# Designing a minibinder against an SCP2 domain

The target is an SCP2 domain-containing protein from Alphaproteobacteria.

Target sequence: MSAIIDDYVTTLTPKARGRIKGLAKLVITDHGSVMLSEKGAQAGDDAADVVLRASDEVFRNILSGEQNPIMAYMSGKLKVEGNVQRALKVSAILTDEA

Starting binder, 81 residues: MSRRERLERLIYLAEENGIGSEEAVEYARELIRSASDEEAQEILRLFFEVLKEAGVSSEKKLELILWLAQEMIELLEEEEQ

Backbone model:
Amino acid sequence: MSAIIDDYVTTLTPKARGRIKGLAKLVITDHGSVMLSEKGAQAGDDAADVVLRASDEVFRNILSGEQNPIMAYMSGKLKVEGNVQRALKVSAILTDEA
Amino acid sequence: MSRRERLERLIYLAEENGIGSEEAVEYARELIRSASDEEAQEILRLFFEVLKEAGVSSEKKLELILWLAQEMIELLEEEEQ
């Protein structure tokens, strides 16, 4: 497991805990993937109800607030597979203060 | 009505009555509720395109897109209770 994925797990756990229903997966292009659930975040590449796919740079800019995730989706920088309503919820969680 | 025509009507209701109006919210929720996962993705993208064609300001386009996205989130949360 890469240090980058470890950092995402640490950063995303407080954001996801108690706030996500079901299972979501973030795929960080060329680095790996992180599973998000009501219990927090965990490295993994399992099946999920929704998948958000982007580069490390895009996810970092979303987390910092420099990139609006809805606009990233509209521009193609963030790709979504699965239920779009759940993806929108995940996106809101990513931008929300933990 | 076509998906485009429904989105044009949503823009009209949101502008005429306000984005928080009962009329606009109810129409948005019906449109979202009736959509498959694939259709819902197309709704957001098509809404963005229709707003561009309608000539609304960049600030208003962002406001309306974020509003529709928020209604999608709220409907999901209500269904999960």

All structures and effects on binding described here come from computational prediction, and none has been measured.

## Binder helix 4 beside target Q85

The first candidate carries L76->E, and its predicted interaction with the target suffers. In the template, the best design so far, L76 lies on the fourth helix against target Q85 and R86. With glutamate there, the binder cannot be placed reliably. Pairing an acid with R86 looks attractive, but the leucine's nonpolar contact probably matters more.

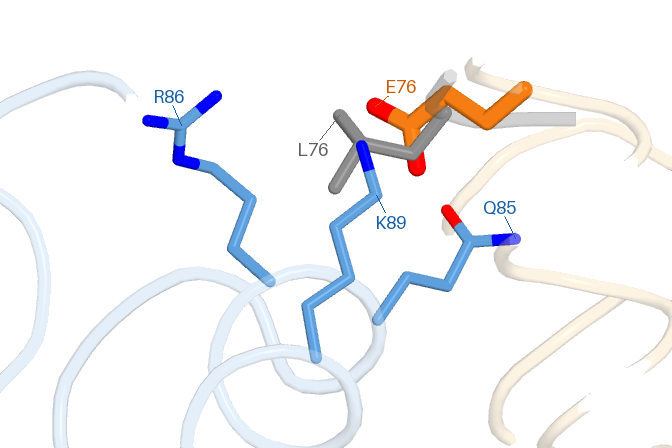
L76->E near target Q85, R86 and K89, with the old side chain in gray, the new one in orange and target residues in blue. The close-ups each come from a single predicted structure, whose polar contacts are dashed; some don't hold up in repeat predictions, and the text doesn't count them.

The same position is modified through L76->F, and the computed affinity falls. Again the model finds no dependable arrangement in which to compare contacts. Phenylalanine is hydrophobic like leucine, so hydrophobicity alone appears insufficient.

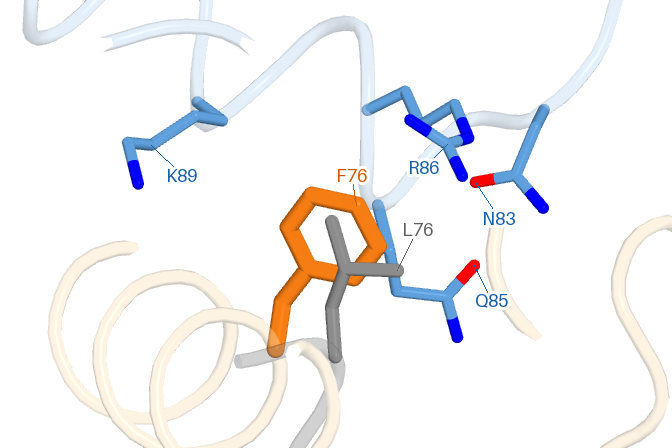
L76->F beside target N83, Q85, R86 and K89.

Introducing M72->S into the binder lowers its predicted affinity. One turn earlier on the helix, M72 rests against target Q85 and L88 and hydrogen-bonds to Q85 through its backbone. The serine variant has no reliable placement. Serine could in principle keep a backbone bond, so the likelier loss is methionine's long nonpolar reach. The starting design remains the template.

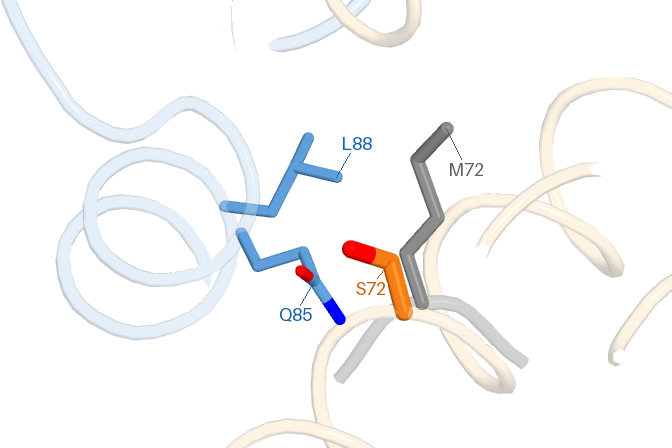
M72->S near target Q85 and L88, with the variant laid onto the earlier design's pose.

## Around target M71, Y73 and M74

When introduced near the start of helix 4, L62->E improves predicted binding. Both leucine and glutamate touch target M71, so the contacts do not explain the gain. One possibility is that glutamate's methylene groups preserve the contact while its charged tip faces water. This candidate becomes the template.

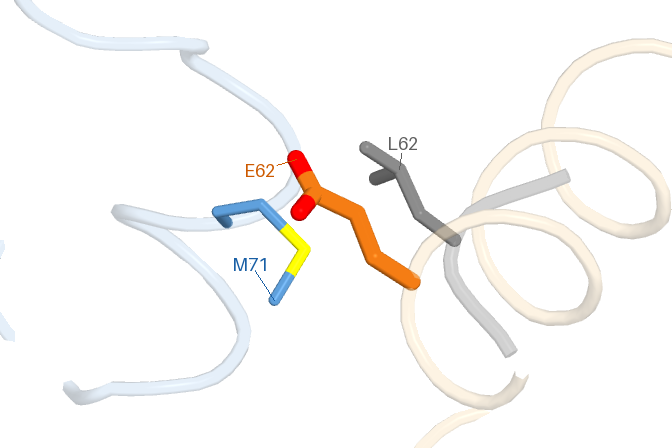
L62->E next to target M71.

The R45->H variant is predicted to outperform the template. On binder helix 3, R45 leans on target Y73. Histidine keeps that contact, hydrogen-bonds to Y73 and also reaches M74, although binder A69 loses touch with target L88. A compact ring with polar nitrogens plausibly suits a patch that offers both nonpolar surface and bonding partners. H45 is carried forward.

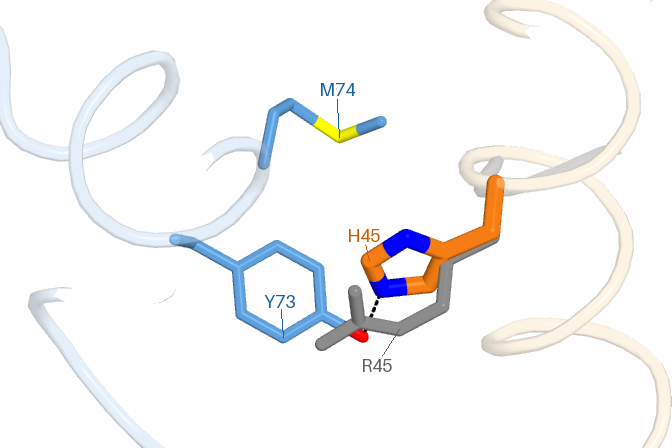
R45->H beside target Y73 and M74.

## The target's G82 loop and the helices on either side

The model says that D37->N together with L76->F weakens the interface. On helix 3, asparagine still touches target N83 but exchanges the aspartate's hydrogen bond to it for bonds to the backbone of G82 and V84. F76 retains the contacts with Q85 and R86. Elsewhere, binder L66 reaches target N68, while M72 loses both its contact and its bond with Q85. The earlier result for L76->F casts suspicion on that change, but the share due to N37 is unknown.

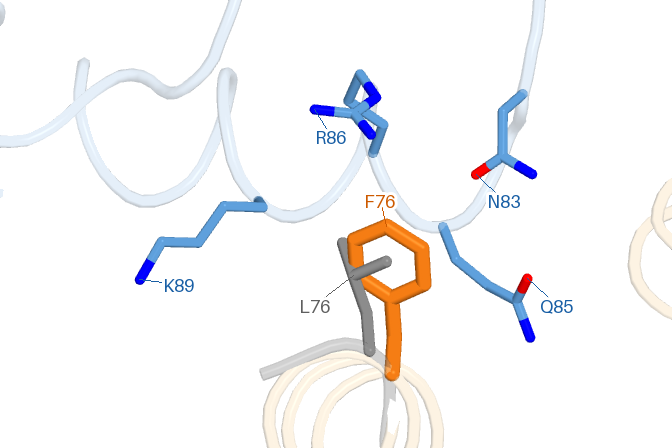
L76->F among target N83, Q85, R86 and K89.

With Q41->V and L75->H, the predicted interaction suffers badly. Binder Q41 hydrogen-bonds to the backbone of target G82 and lies against V84, whereas L75 only grazes Q85. The double variant cannot be positioned with any certainty. Valine is short and has no side-chain bonding group, which could account for the loss, but the histidine may also contribute.

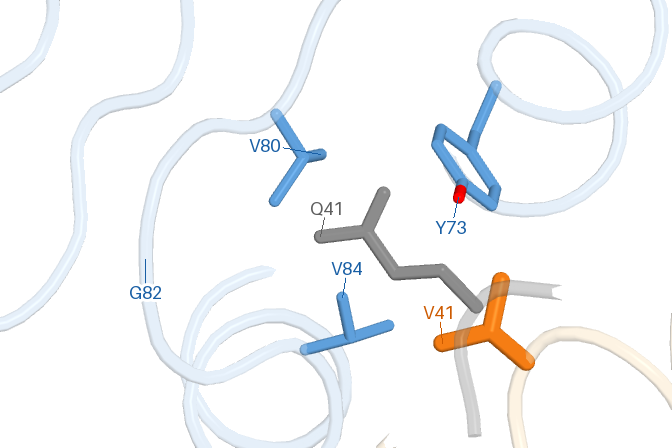
Q41->V near target Y73, V80, G82 and V84.

The binder is next modified through F48->W and L66->I, and its computed affinity rises. F48 on helix 3 touches target M74, and the larger tryptophan spans M71 as well. On helix 4, isoleucine keeps the leucine's contacts with I70 and M71 and adds N68. Binder L44 and H45 lose contact with M74, and M72 with L88. Flexible methionines fit well against aromatic and branched side chains, so either change could be helping. Both enter the template.

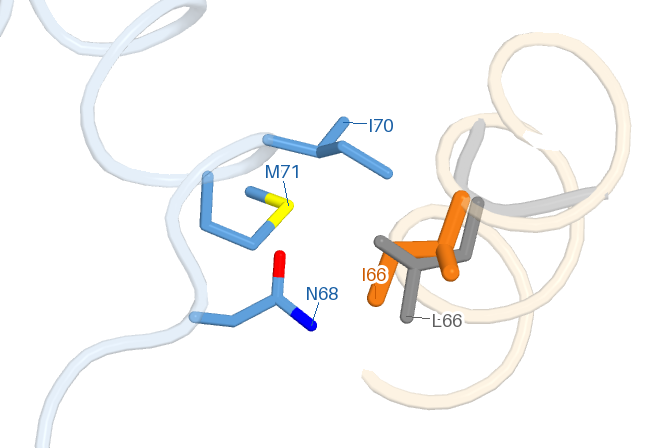
L66->I against target N68, I70 and M71.

Introducing E77->D leaves the predicted affinity about where it was. E77, on helix 4, lies along target K89 and forms a salt bridge with it. The shorter aspartate gives up the close packing but keeps the bridge, which suggests that charge matters more than length here. The template retains E77.

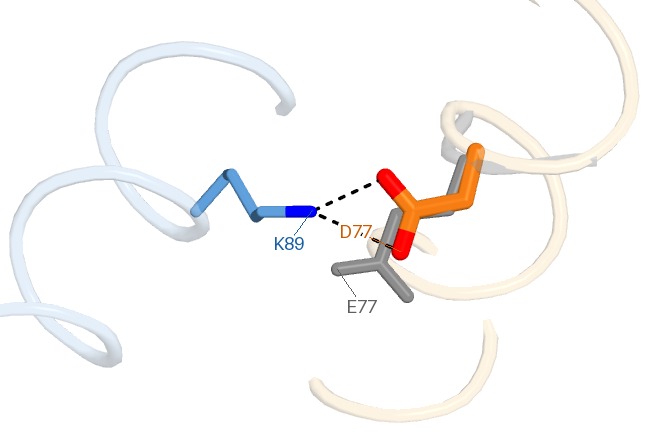
E77->D opposite target K89.

## Near target V84, Q85 and L88

When introduced into helix 3, L44->Y severely impairs predicted binding. L44 makes only glancing contact with target Y73, M74, V84 and L88. Tyrosine presses against Y73, M74 and L88, and binder A69 and M72 also reach L88, while I66 loses N68. The richer contacts do not explain the drop. Perhaps the ring crowds the site or buries its hydroxyl without a partner. A filled gap is not necessarily a better fit.

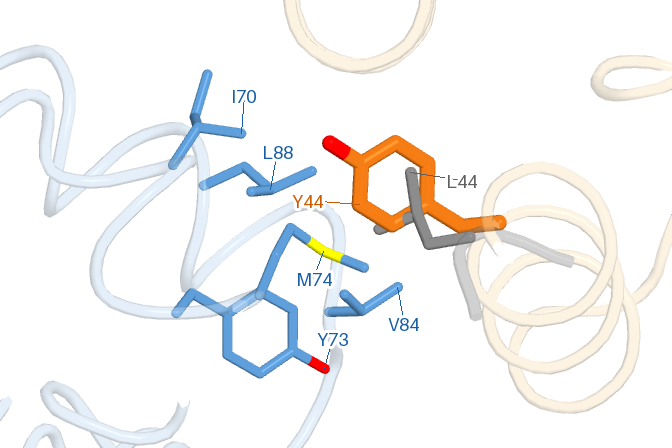
L44->Y among target I70, Y73, M74, V84 and L88.

The A40->L variant's modelled binding surpasses that of the template. One turn earlier on helix 3, alanine scarcely reaches target V84 and Q85, and leucine settles against both. Binder M72 stops resting on Q85, but the added surface at position 40 apparently compensates. L40 is carried forward.

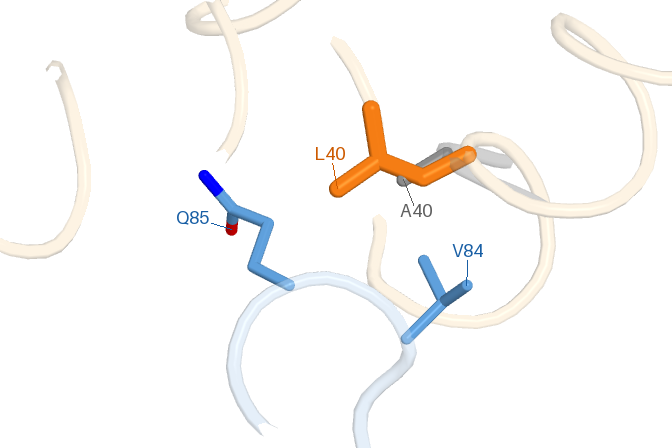
A40->L beside target V84 and Q85.

According to the model, L75->R weakens the interface. The leucine only brushes target Q85, and arginine finds no consistent partner. Binder L44 gains contact with M74, but L40 loses V84 and M72 loses its backbone bond to Q85. The effect therefore seems indirect, with a peripheral residue influencing how its neighbors sit.

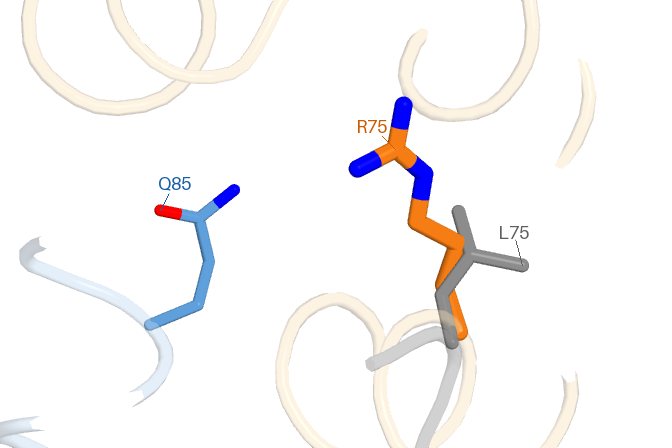
L75->R near target Q85.

The predicted interaction suffers greatly when D37->H is combined with L44->Y, and the binder adopts a different pose. Position 37 leaves target N83, and its hydrogen bond there, to touch M71. Y44 now meets N68, P69, I70 and T95. These contacts belong to another arrangement and are no refinement of the old one. Tyrosine already fares poorly alone, so little can be concluded about H37.

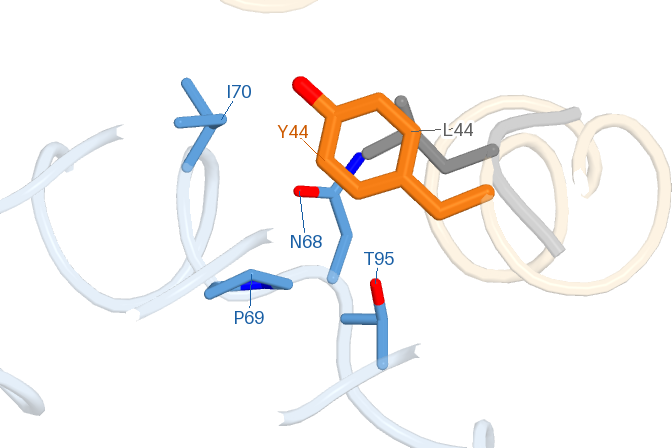
L44->Y near target N68, P69, I70 and T95, with the old binder laid onto the new pose.

## Polar and charged edges of the site

Through E77->K and E80->K, the end of helix 4 reverses its charge, and the computed affinity falls sharply. In the template, E77 forms a salt bridge with target K89, while E80 forms one with R86 and touches K21. Neither lysine holds a lasting contact with the target. Repulsion from this basic patch is the natural inference, though the two changes cannot be weighed separately.

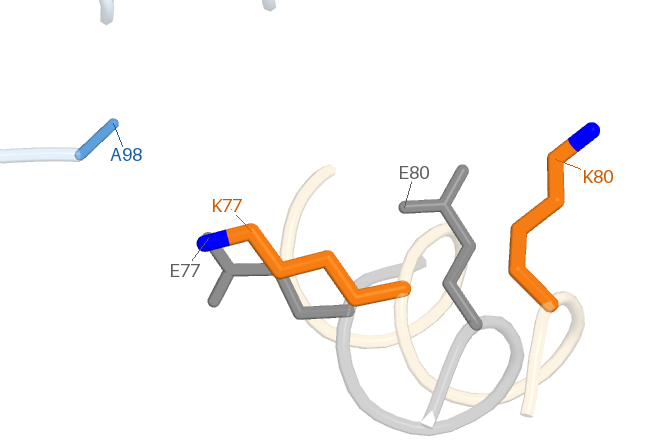
E77->K and E80->K with target A98, with the old binder laid onto the new pose.

Introducing L40->N and Q41->R raises the predicted affinity. Asparagine largely withdraws from target V84 and Q85. In this template, Q41 hydrogen-bonds to Y73 and touches V84, whereas R41 bonds to Y73 through its own backbone and also bonds to the backbone of G82. Binder L44 settles onto Y73 and M74, and H45 trades its bond to Y73 for one to the backbone of M74. Binder D37 loses its bond to N83, and I65 its contact with M71.

Helix 3 seems to be reseated, with arginine's length and hydrogen-bond donors plausibly suiting the G82 loop. Neither change is isolated, but leucine at position 40 is evidently dispensable in this setting. Both changes join the template.

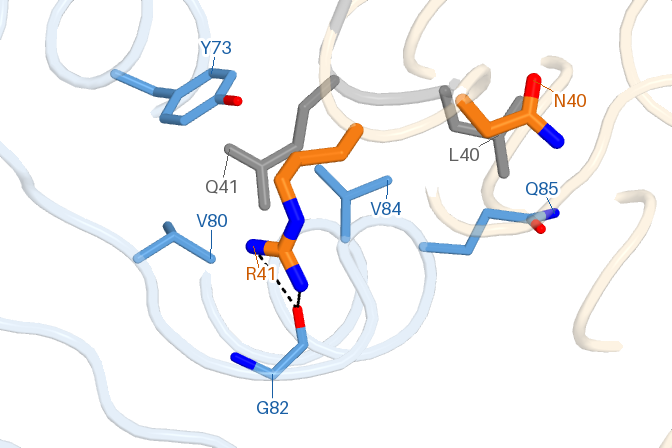
L40->N and Q41->R near target Y73, V80, G82, V84 and Q85.

## The target helix from Q85 to K89

When introduced together, M72->S and L76->Y impair predicted binding. Serine still touches target Q85 but loses the backbone bond to it and the contact with L88. Tyrosine keeps Q85 and R86 and extends to N83. Binder R41 gains V84, while H45 loses its bond to M74. The result fits the earlier indication that serine is too small at position 72, though this pair alone cannot establish that.

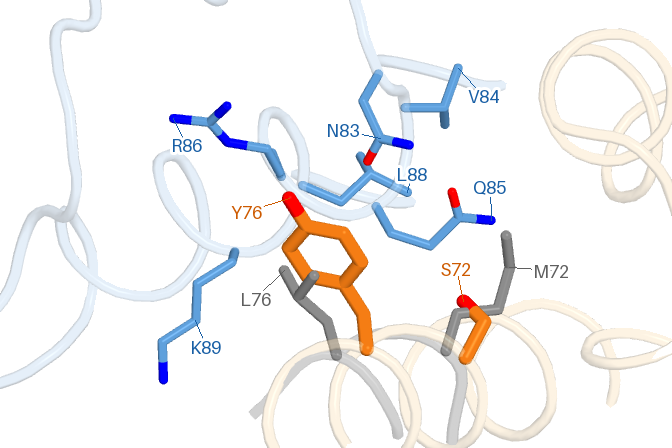
M72->S and L76->Y along target N83, V84, Q85, R86, L88 and K89.

The I73->N variant is predicted to fall far short of the template. I73, on helix 4, rests on target L88 and K89. Asparagine touches both and even adds a hydrogen bond to the backbone of K89, while binder H45 loses its bond to M74. Burying an amide against leucine and the hydrocarbon part of lysine probably costs more than the new bond returns.

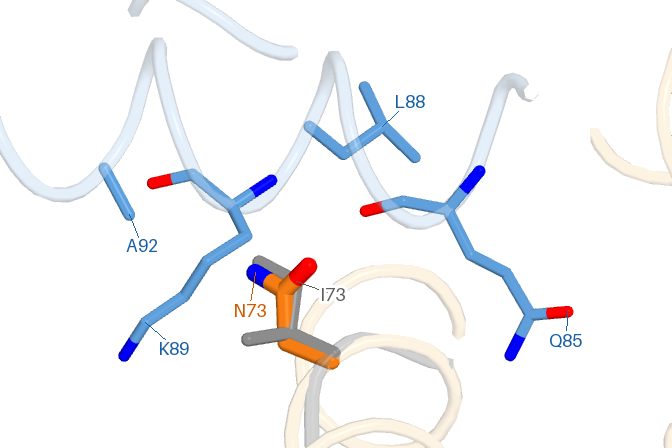
I73->N facing target Q85, L88, K89 and A92.

The model says that L76->Y alone leaves the interface about as strong as before. Tyrosine keeps the contacts with target Q85 and R86, reaches K89 and hydrogen-bonds to R86, but binder E80 loses its salt bridge to that arginine. Gain and loss may cancel, and the template keeps L76. This result points to M72->S as the main liability in the earlier pair. It also shows that a ring can fit at position 76, so size alone does not explain the phenylalanine results.

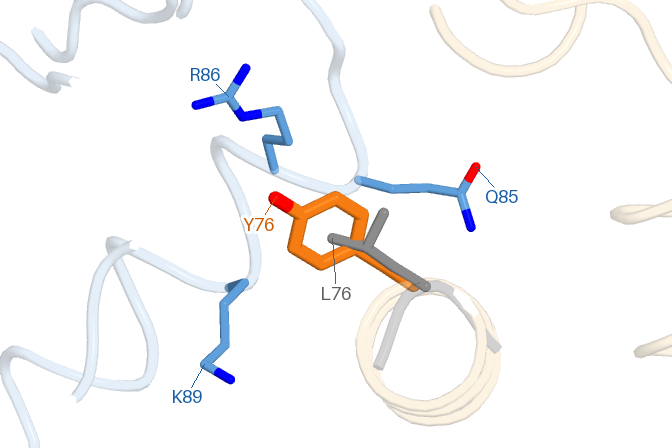
L76->Y beside target Q85, R86 and K89.

## The resulting interface

The best design overall is the template left by L40->N and Q41->R. Relative to the start, it carries A40->N, Q41->R, R45->H, F48->W, L62->E and L66->I. Its predicted binding is far better, and its interface is modelled with confidence.

Final sequence: MSRRERLERLIYLAEENGIGSEEAVEYARELIRSASDEENREILHLFWEVLKEAGVSSEKKEELIIWLAQEMIELLEEEEQ

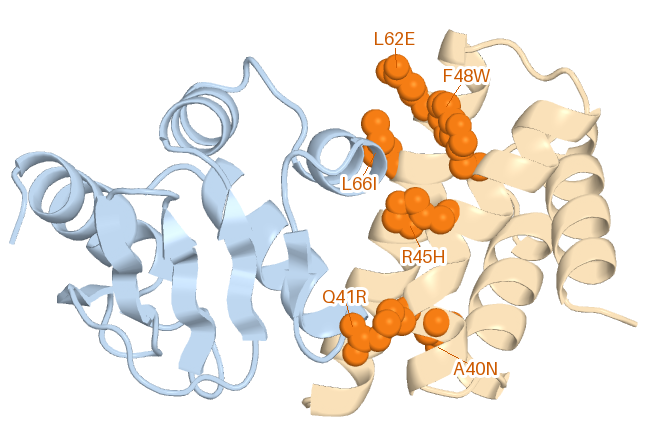
The whole final complex, with the target in pale blue, the binder in pale orange and side chains that differ from the start as orange spheres.

The predictions favor a binder that covers target I70, M71, Y73 and M74 with well-fitted, mostly nonpolar side chains. Binder L44, W48, I65, I66 and A69 do this, with E62 alongside M71. The support for W48 and I66 comes from their use together. Next to them, hydrogen-bonding residues suit Y73 and the exposed target backbone: histidine at position 45 and, in combination with N40, arginine at position 41.

Along target Q85 to K89, the predictions favor sizeable hydrophobic residues: methionine at binder position 72, isoleucine at 73 and leucine at 76, where tyrosine does about as well. Beyond them, acids at positions 77 and 80 suit target K89 and R86, and either glutamate or aspartate serves at 77.

The predictions disfavor tyrosine at 44, serine at 72, asparagine at 73, arginine at 75, glutamate or phenylalanine at 76, and paired lysines at 77 and 80. On this target, extra contacts or a new hydrogen bond appear to help only when the side chain's size and polarity suit its surroundings.